Nanobody variants against an EthD domain-containing protein

The target is an EthD domain-containing protein from Pseudomonadota.

Target sequence: MIKISVMYPVGRDVHFNHRYYCDVHMPLVKRRLENCLLSYSIDKGLSGFEPDSSPLYVCIGHLYCESIETFRSGIALHGEELTNDIANFTNAAPVYQISDVIELG

Starting nanobody, numbered sequentially along the chain: EVQLVESGGGLVQAGGSLRLSCAASGFTVSDYATGWYRQAPGKQRVVVASISSGGYTDYANSVKGRFTISRDNAKNTVYLQMNSLKPEDTAVYYCARFDPSDDDYYASWGQGTQVTVSS

Backbone model:
């Protein structure tokens, strides 16, 4: 199982509509990637590690897929639509990481 | 003042149709994405249909092919045409605007419009 982390950095002029992301965007991602996407989670940034510090990311979306090959097949079909939808909820440029999930605690 | 007012709900028999209206004031509907939500008793509020500022539409699997979201820019109104209604569609229906420059996550909801589908 792999995880794709989509991380939206905080910034001075960054806006993020969490309602759209939670209620419209991520359900759209799930419907388009149906066979490729096992589940997803959404994290709203609270803080950095130090007391009273700002978060590094305003929002993080995690996509769980069976394999890299499964994920790339879904993105080949739907990636342009999903990327174009980003402007409907944020002006942030997301940062991505693909990880192998080696342990579930 | 930004306002959205839902109307057009009612009691209908299974297989029937209703058209819900979301009348907007204080903003232009074509400048924003709009979503129709529903909340059945004891359930979470969920989006069933959305229309982007550019007119792109999308639907929950449970309503796809039966519901149609549309927009009339001259009337500043968004519609939800609901066909082939089922008892499972019984809920309070709400419309919401999505502003990409604002965080709406904790925004309050209006009264909505009740849809009741009898078997």
């Amino acid at each position: 199982m792999i995880k794709i982390s989509v991380m939206y950095p905080v910034g001075r002029d960054v806006h993020f509509n969490h309602r759209y992301y939670c209620d419209v965007h991520m359900p759209l991602v799930k419907r388009r990637l149906e066979n490729c996407l096992l589940s997803y989670s959404i994290d709203k940034g609270l803080s950095g590690f130090e007391p009273d510090s700002s978060p590094l990311y305003v929002c993080i979306g995690h996509l769980y897929c069976e394999s890299i090959e499964t994920f790339r097949s879904g993105i080949a079909l739907h990636g342009e639509e999903l990327t174009n939808d980003i402007a409907n909820f944020t002006n942030a440029a997301p940062v991505y990481q693909i990880s192998d999930v080696i342990e579930l605690g | 003042e930004v306002q959205l007012v839902e109307s057009g709900g009612g009691l209908v028999q299974a297989g029937g149709s209703l058209r819900l209206s979301c009348a907007a004031s204080g903003f232009t509907v074509s400048d924003y994405a709009t979503g129709w939500y529903r909340q059945a008793p004891g359930k979470q509020r969920v989006v069933v249909a959305s229309i982007s500022s550019g007119g792109y539409t999308d639907y929950a699997n449970s309503v796809k092919g039966r519901f149609t979201i549309s927009r009339d820019n001259a009337k500043n109104t968004v519609y939800l045409q609901m066909n082939s209604l089922k008892p499972e569609d019984t809920a309070v229906y709400y419309c919401a605007r999505f502003d990409p420059s604002d965080d709406d996550y904790y925004a309050s909801w209006g009264q909505g419009t009740q849809v009741t589908v009898s078997s």

All structures and binding outcomes here are computed predictions, not measurements.

1. With P100T/Y105M, the binder is predicted to bind far worse than the starting design, which remains the template. In the template's CDR3, P100 rests against target N88 and F89, and Y105 against target H18. The mutant cannot be placed reliably on the target. Losing the rigid proline may loosen the loop, but either replacement could be responsible.

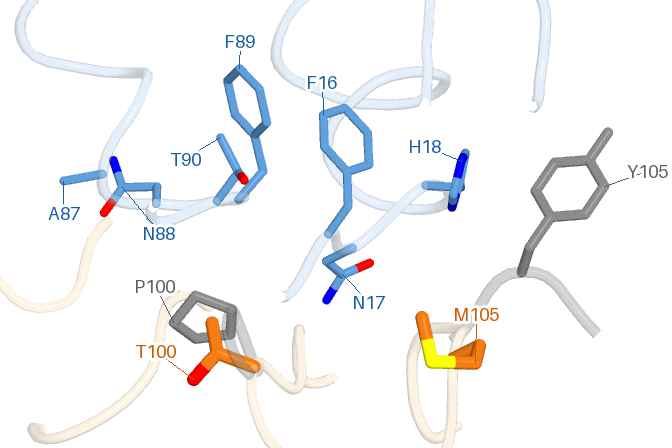
P100T/Y105M laid onto the template's pose near target H18, N88 and F89, with old side chains gray, new ones orange and target residues blue. In every panel, a dashed line is a polar contact in that particular model; the text goes by what most predictions agree on, which may be fewer bonds.

2. The A33L/Y105D mutant's predicted affinity sinks far below the template's, and no dependable binding pose emerges. A33 in CDR1 sits against target Y20, where leucine may be too bulky. The Y105 ring that lies on target H18 disappears too, so this mutant alone cannot separate the two effects.

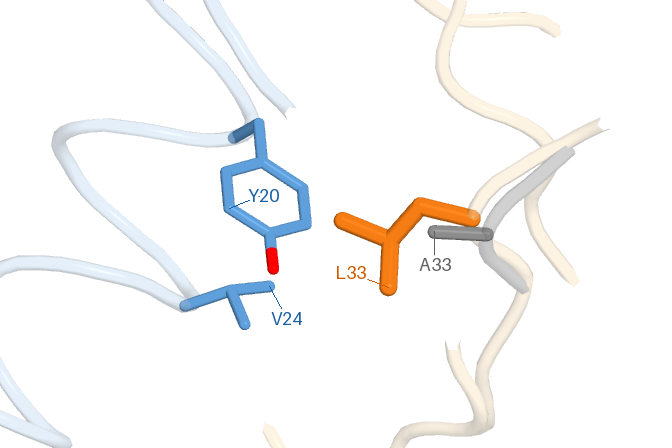
A33L laid onto the template's pose, beside target Y20 and V24.

3. Owing to Y59F/Y105D, the modelled complex strengthens, and this mutant becomes the template. Position 59 in CDR2 keeps its backbone hydrogen bond to target R31, while position 105 trades packing on target H18 for a backbone hydrogen bond to target R19. Binder D103 also shifts, giving up its hydrogen bond to target H18 to engage H15 and the F16 backbone. Neither replacement earns sole credit, but since Y105D is tolerated here, A33L is the likelier culprit in mutant 2.

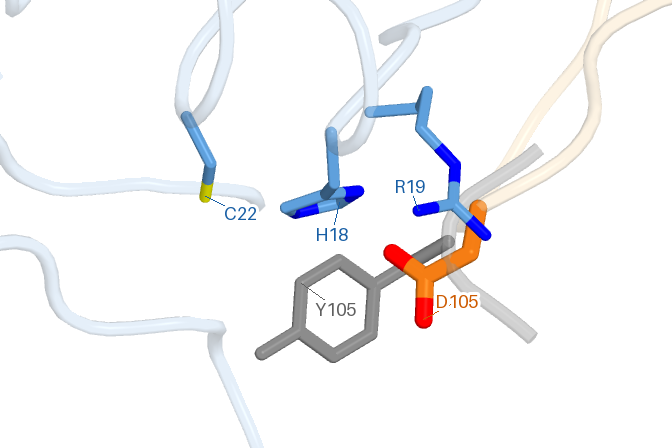
Y105D with target H18, R19 and C22.

4. The F98L/Y106T mutant's computed grip on the target is far looser than the template's. In CDR3, F98 lies across target R19, Y20 and V24, and Y106 makes a backbone hydrogen bond to target N17. Leucine may cover that patch less well than a flat aromatic ring, although the mutant's pose is too uncertain to show it.

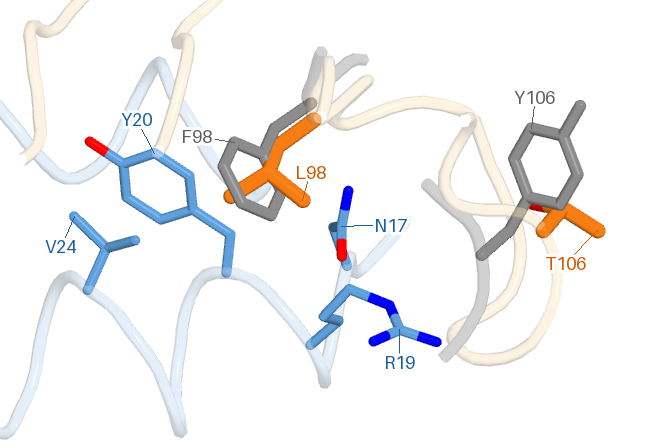
F98L/Y106T with target N17, R19, Y20 and V24.

5. D58N renders the binder less sticky toward the target in the prediction. D58 in CDR2 touches target L28 and R31 and forms salt bridges with R31 and R32. Asparagine keeps the L28 contact and hydrogen bonds to R31, but both salt bridges go, as do backbone bonds from binder D104 to target F16, H18 and R19. The two side chains are nearly the same size, which points to charge as the important property.

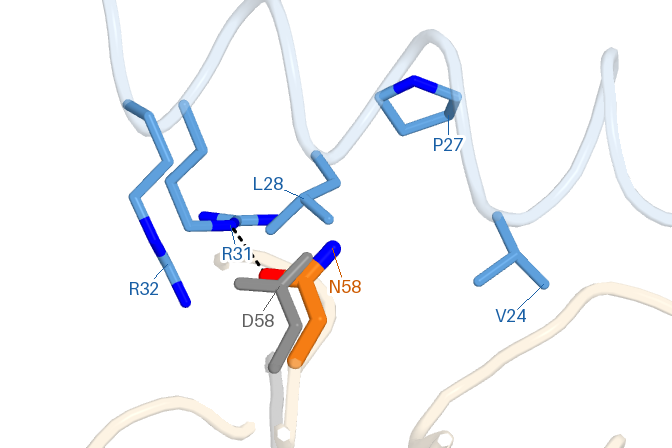
D58N with target L28, R31 and R32.

6. As for D31S/F98L, the binder ends up with far worse predicted binding and no trustworthy pose. D31 in CDR1 has no lasting contact with the target, whereas F98 covers target R19, Y20 and V24. A second large loss involving F98L casts suspicion on removing the ring, though neither mutant tests it alone.

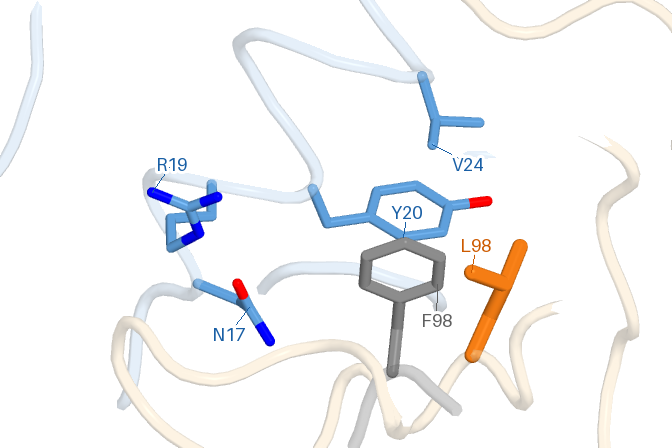
F98L with target N17, R19, Y20 and V24.

7. The D99Q/D103Y mutant's affinity is expected to fall far below the template's. In CDR3, D99 makes a backbone hydrogen bond to target N17, and D103 hydrogen bonds to target H15 and the F16 backbone. Larger, uncharged side chains may upset this close polar fit along the target's loop, but the mutant yields no reliable structure to check.

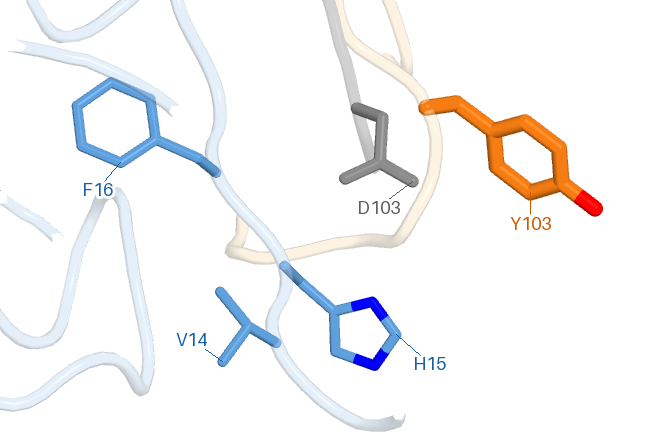
D103Y with target V14, H15 and F16.

8. With S53M/Y106D, the complex is predicted to strengthen, and both replacements enter the template. S53 in CDR2 hydrogen bonds to target N88; methionine offers a backbone hydrogen bond and also lays its longer side chain against that residue. Position 106 exchanges its backbone bond to target N17 for a salt bridge with target R19. Added packing, charge pairing or both may outweigh the backbone bonds that binder D104 loses to target H18 and R19.

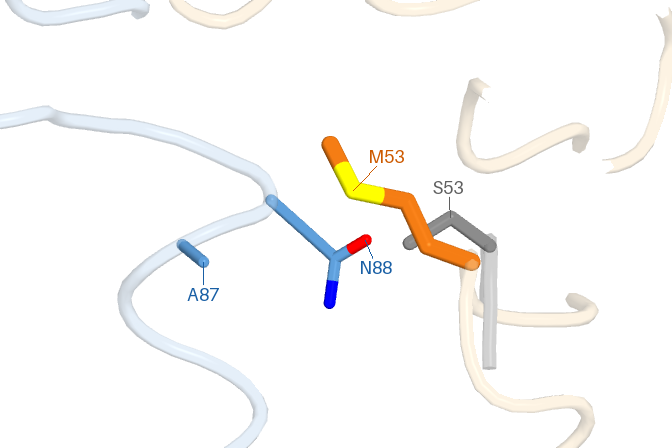
S53M with target A87 and N88.

9. The D102G mutant's modelled grip is looser than the template's. Either residue at this CDR3 position only grazes the target, but neighbouring D103 loses its hold on target H15 and the F16 backbone. Glycine's flexibility may leave the loop less able to present D103, so a residue with little direct contact can still matter.

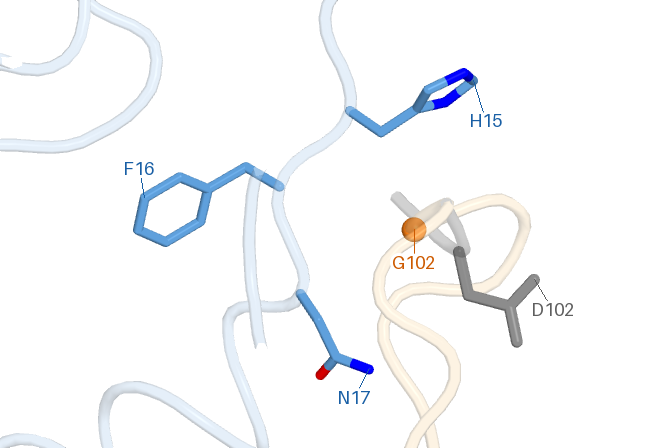
D102G with target H15, F16 and N17.

10. A33G is predicted to make the binder far less sticky. Alanine nestles against target Y20 and N88, while glycine keeps no steady contact. Binder M53 also loses target N88, and binder T57 its backbone bond to target R32; new contacts with target R19, R31 and E81 apparently fail to compensate. Taken with mutant 2, this suggests a space suited to about one methyl group.

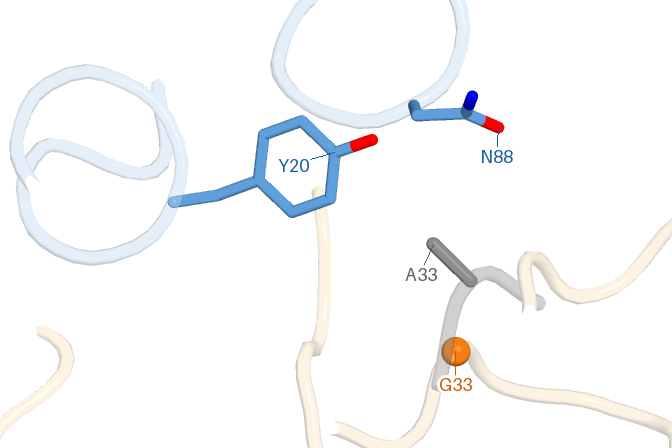
A33G with target Y20 and N88.

11. With A107V, the binder ends up binding worse in the model. A107 in CDR3 just brushes target R19, whereas valine packs against it, and binder D104 and D106 gain backbone bonds to target H18 and N17, respectively. These added contacts do not explain the loss.

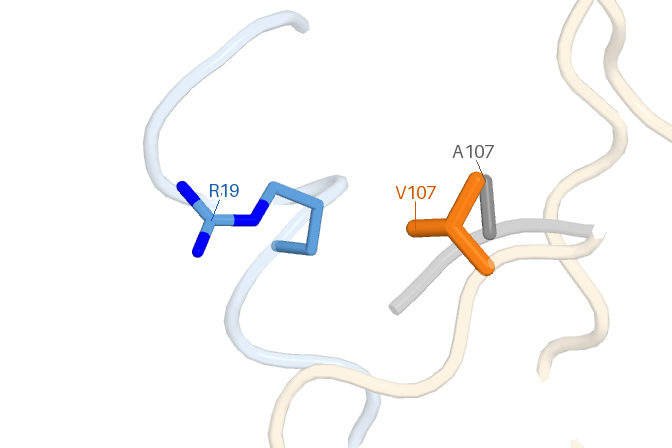
A107V with target R19.

12. The F59N/F98H mutant's computed affinity drops far below the template's, leaving its placement uncertain. F59 bonds to target R31 through the backbone, which asparagine could in principle also do. Histidine keeps a ring at 98, but a smaller, more polar one that may suit target Y20 and V24 poorly. That fits the F98L mutants, although F59N may contribute.

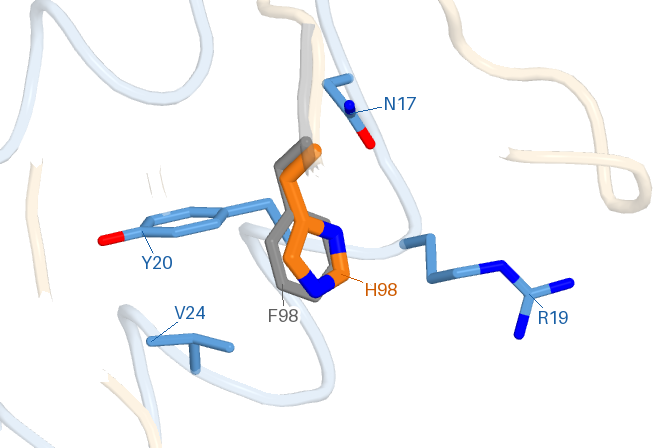
F98H with target N17, R19, Y20 and V24.

13. Owing to G54K, the predicted complex strengthens, and the lysine joins the template. Glycine at this CDR2 position has no consistent contact with the target, while lysine reaches target N84 and packs against it. No salt bridge appears, so the benefit plausibly comes from the long side chain covering more surface.

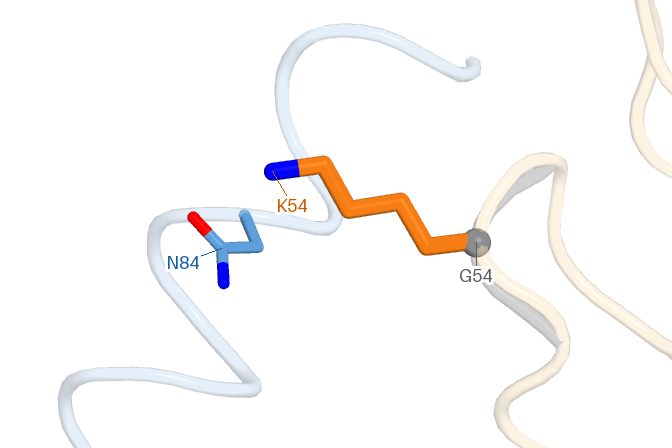
G54K with target N84.

14. The D58A mutant's grip is predicted to be far looser than the template's. Alanine loses the salt bridges to target R31 and R32 and scarcely reaches L28 and R31. Asparagine, on an earlier template, keeps some packing and a hydrogen bond and costs less, suggesting that aspartate contributes through both charge and reach.

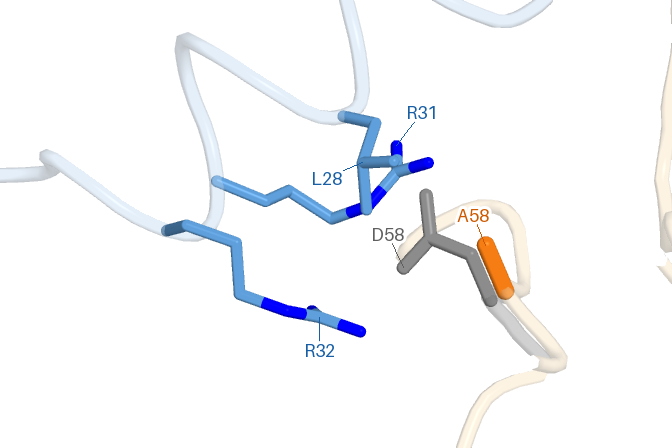
D58A with target L28, R31 and R32.

15. F59M leaves the binder about as sticky as before in the prediction, and the template keeps F59. The backbone hydrogen bond to target R31 persists with methionine, as it does with tyrosine and phenylalanine. This position seems to work mainly through its main chain, at least among these large residues.

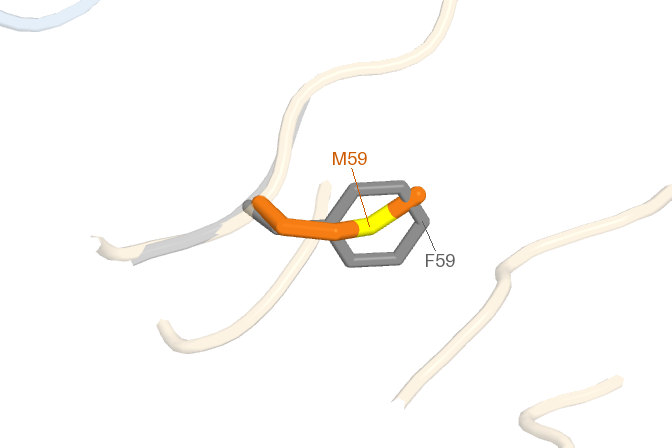
F59M, with no target residue near enough to be drawn.

16. As for P100S, the binder is expected to bind far worse. Serine still touches target N88 and F89 and adds a hydrogen bond to the target's A87 backbone. Further along CDR3, however, S101 loses target H15 and D105 loses its backbone bond to target R19. Proline probably helps by constraining the loop's shape, which would also fit mutant 1.

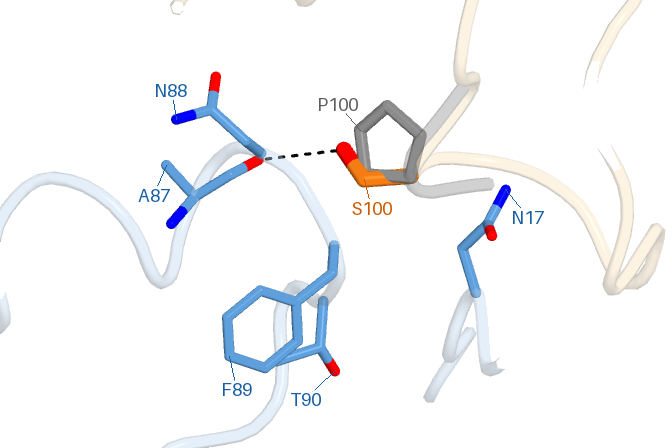
P100S with target A87, N88 and F89.

17. The S52L/D99Y mutant's predicted affinity sinks far below the template's, with no convincing pose. S52 in CDR2 sits just within reach of target Y20, D85 and N88, where leucine might crowd the interface. Tyrosine at 99 might disturb the backbone bond to target N17. As in mutant 7, the effect of replacing D99 cannot be separated from that of the accompanying replacement.

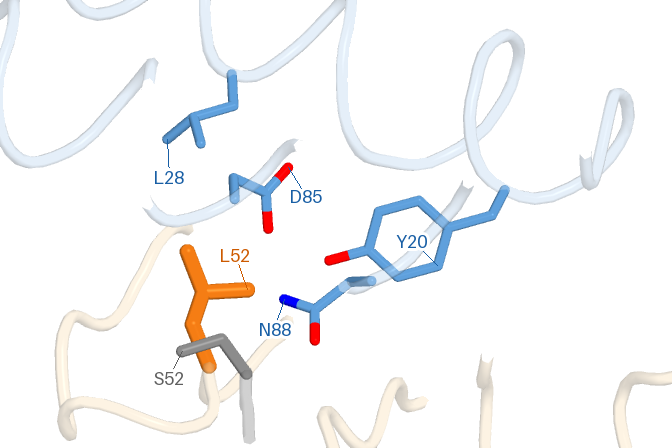
S52L with target Y20, L28, D85 and N88.

The best design of the series is mutant 13, which carries S53M/G54K/Y59F/Y105D/Y106D. It is predicted to bind far better than the start, with a confidently modelled interface.

Final sequence: EVQLVESGGGLVQAGGSLRLSCAASGFTVSDYATGWYRQAPGKQRVVVASISMKGYTDFANSVKGRFTISRDNAKNTVYLQMNSLKPEDTAVYYCARFDPSDDDDDASWGQGTQVTVSS

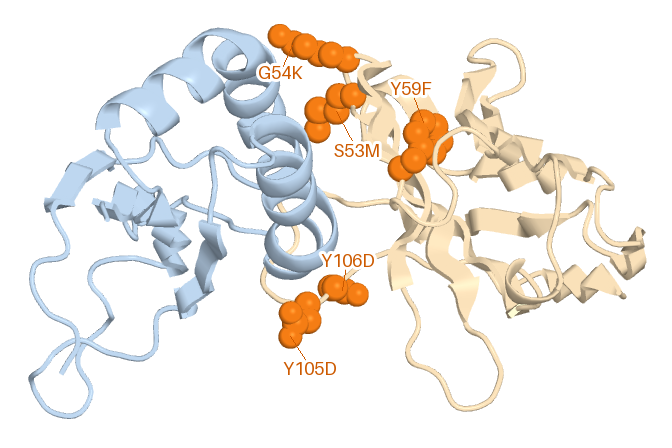
The whole final complex, with the target pale blue, the binder pale orange and side chains that differ from the start as orange spheres.

Against the target's helices, the predictions favor a binder with alanine at 33 beside target Y20 and N88, aspartate at 58 paired with target R31 and R32, and probably phenylalanine at 98 across target R19, Y20 and V24. Long side chains in CDR2 extend the interface: K54 on target N84 helps on its own, and M53 on target N88 is favored together with D106. Binder position 59 accepts phenylalanine or methionine. Framework Y37 and V47 meet target D23, and W109 meets target R19, but these positions are untested.

In CDR3, the predictions favor keeping P100 and D102, which appear to position the loop along target H15 through R19. Aspartates at binder 99, 103, 105 and 106 are supported only by paired replacements. In the final model, D106 shows a backbone bond to target N17 rather than the R19 salt bridge, so that charge pairing is uncertain. The changes to avoid in the binder are neutralizing 58, placing glycine at 33 or 102, removing the proline at 100 and putting valine at 107, and probably also enlarging 33 or swapping F98 for a smaller or more polar residue.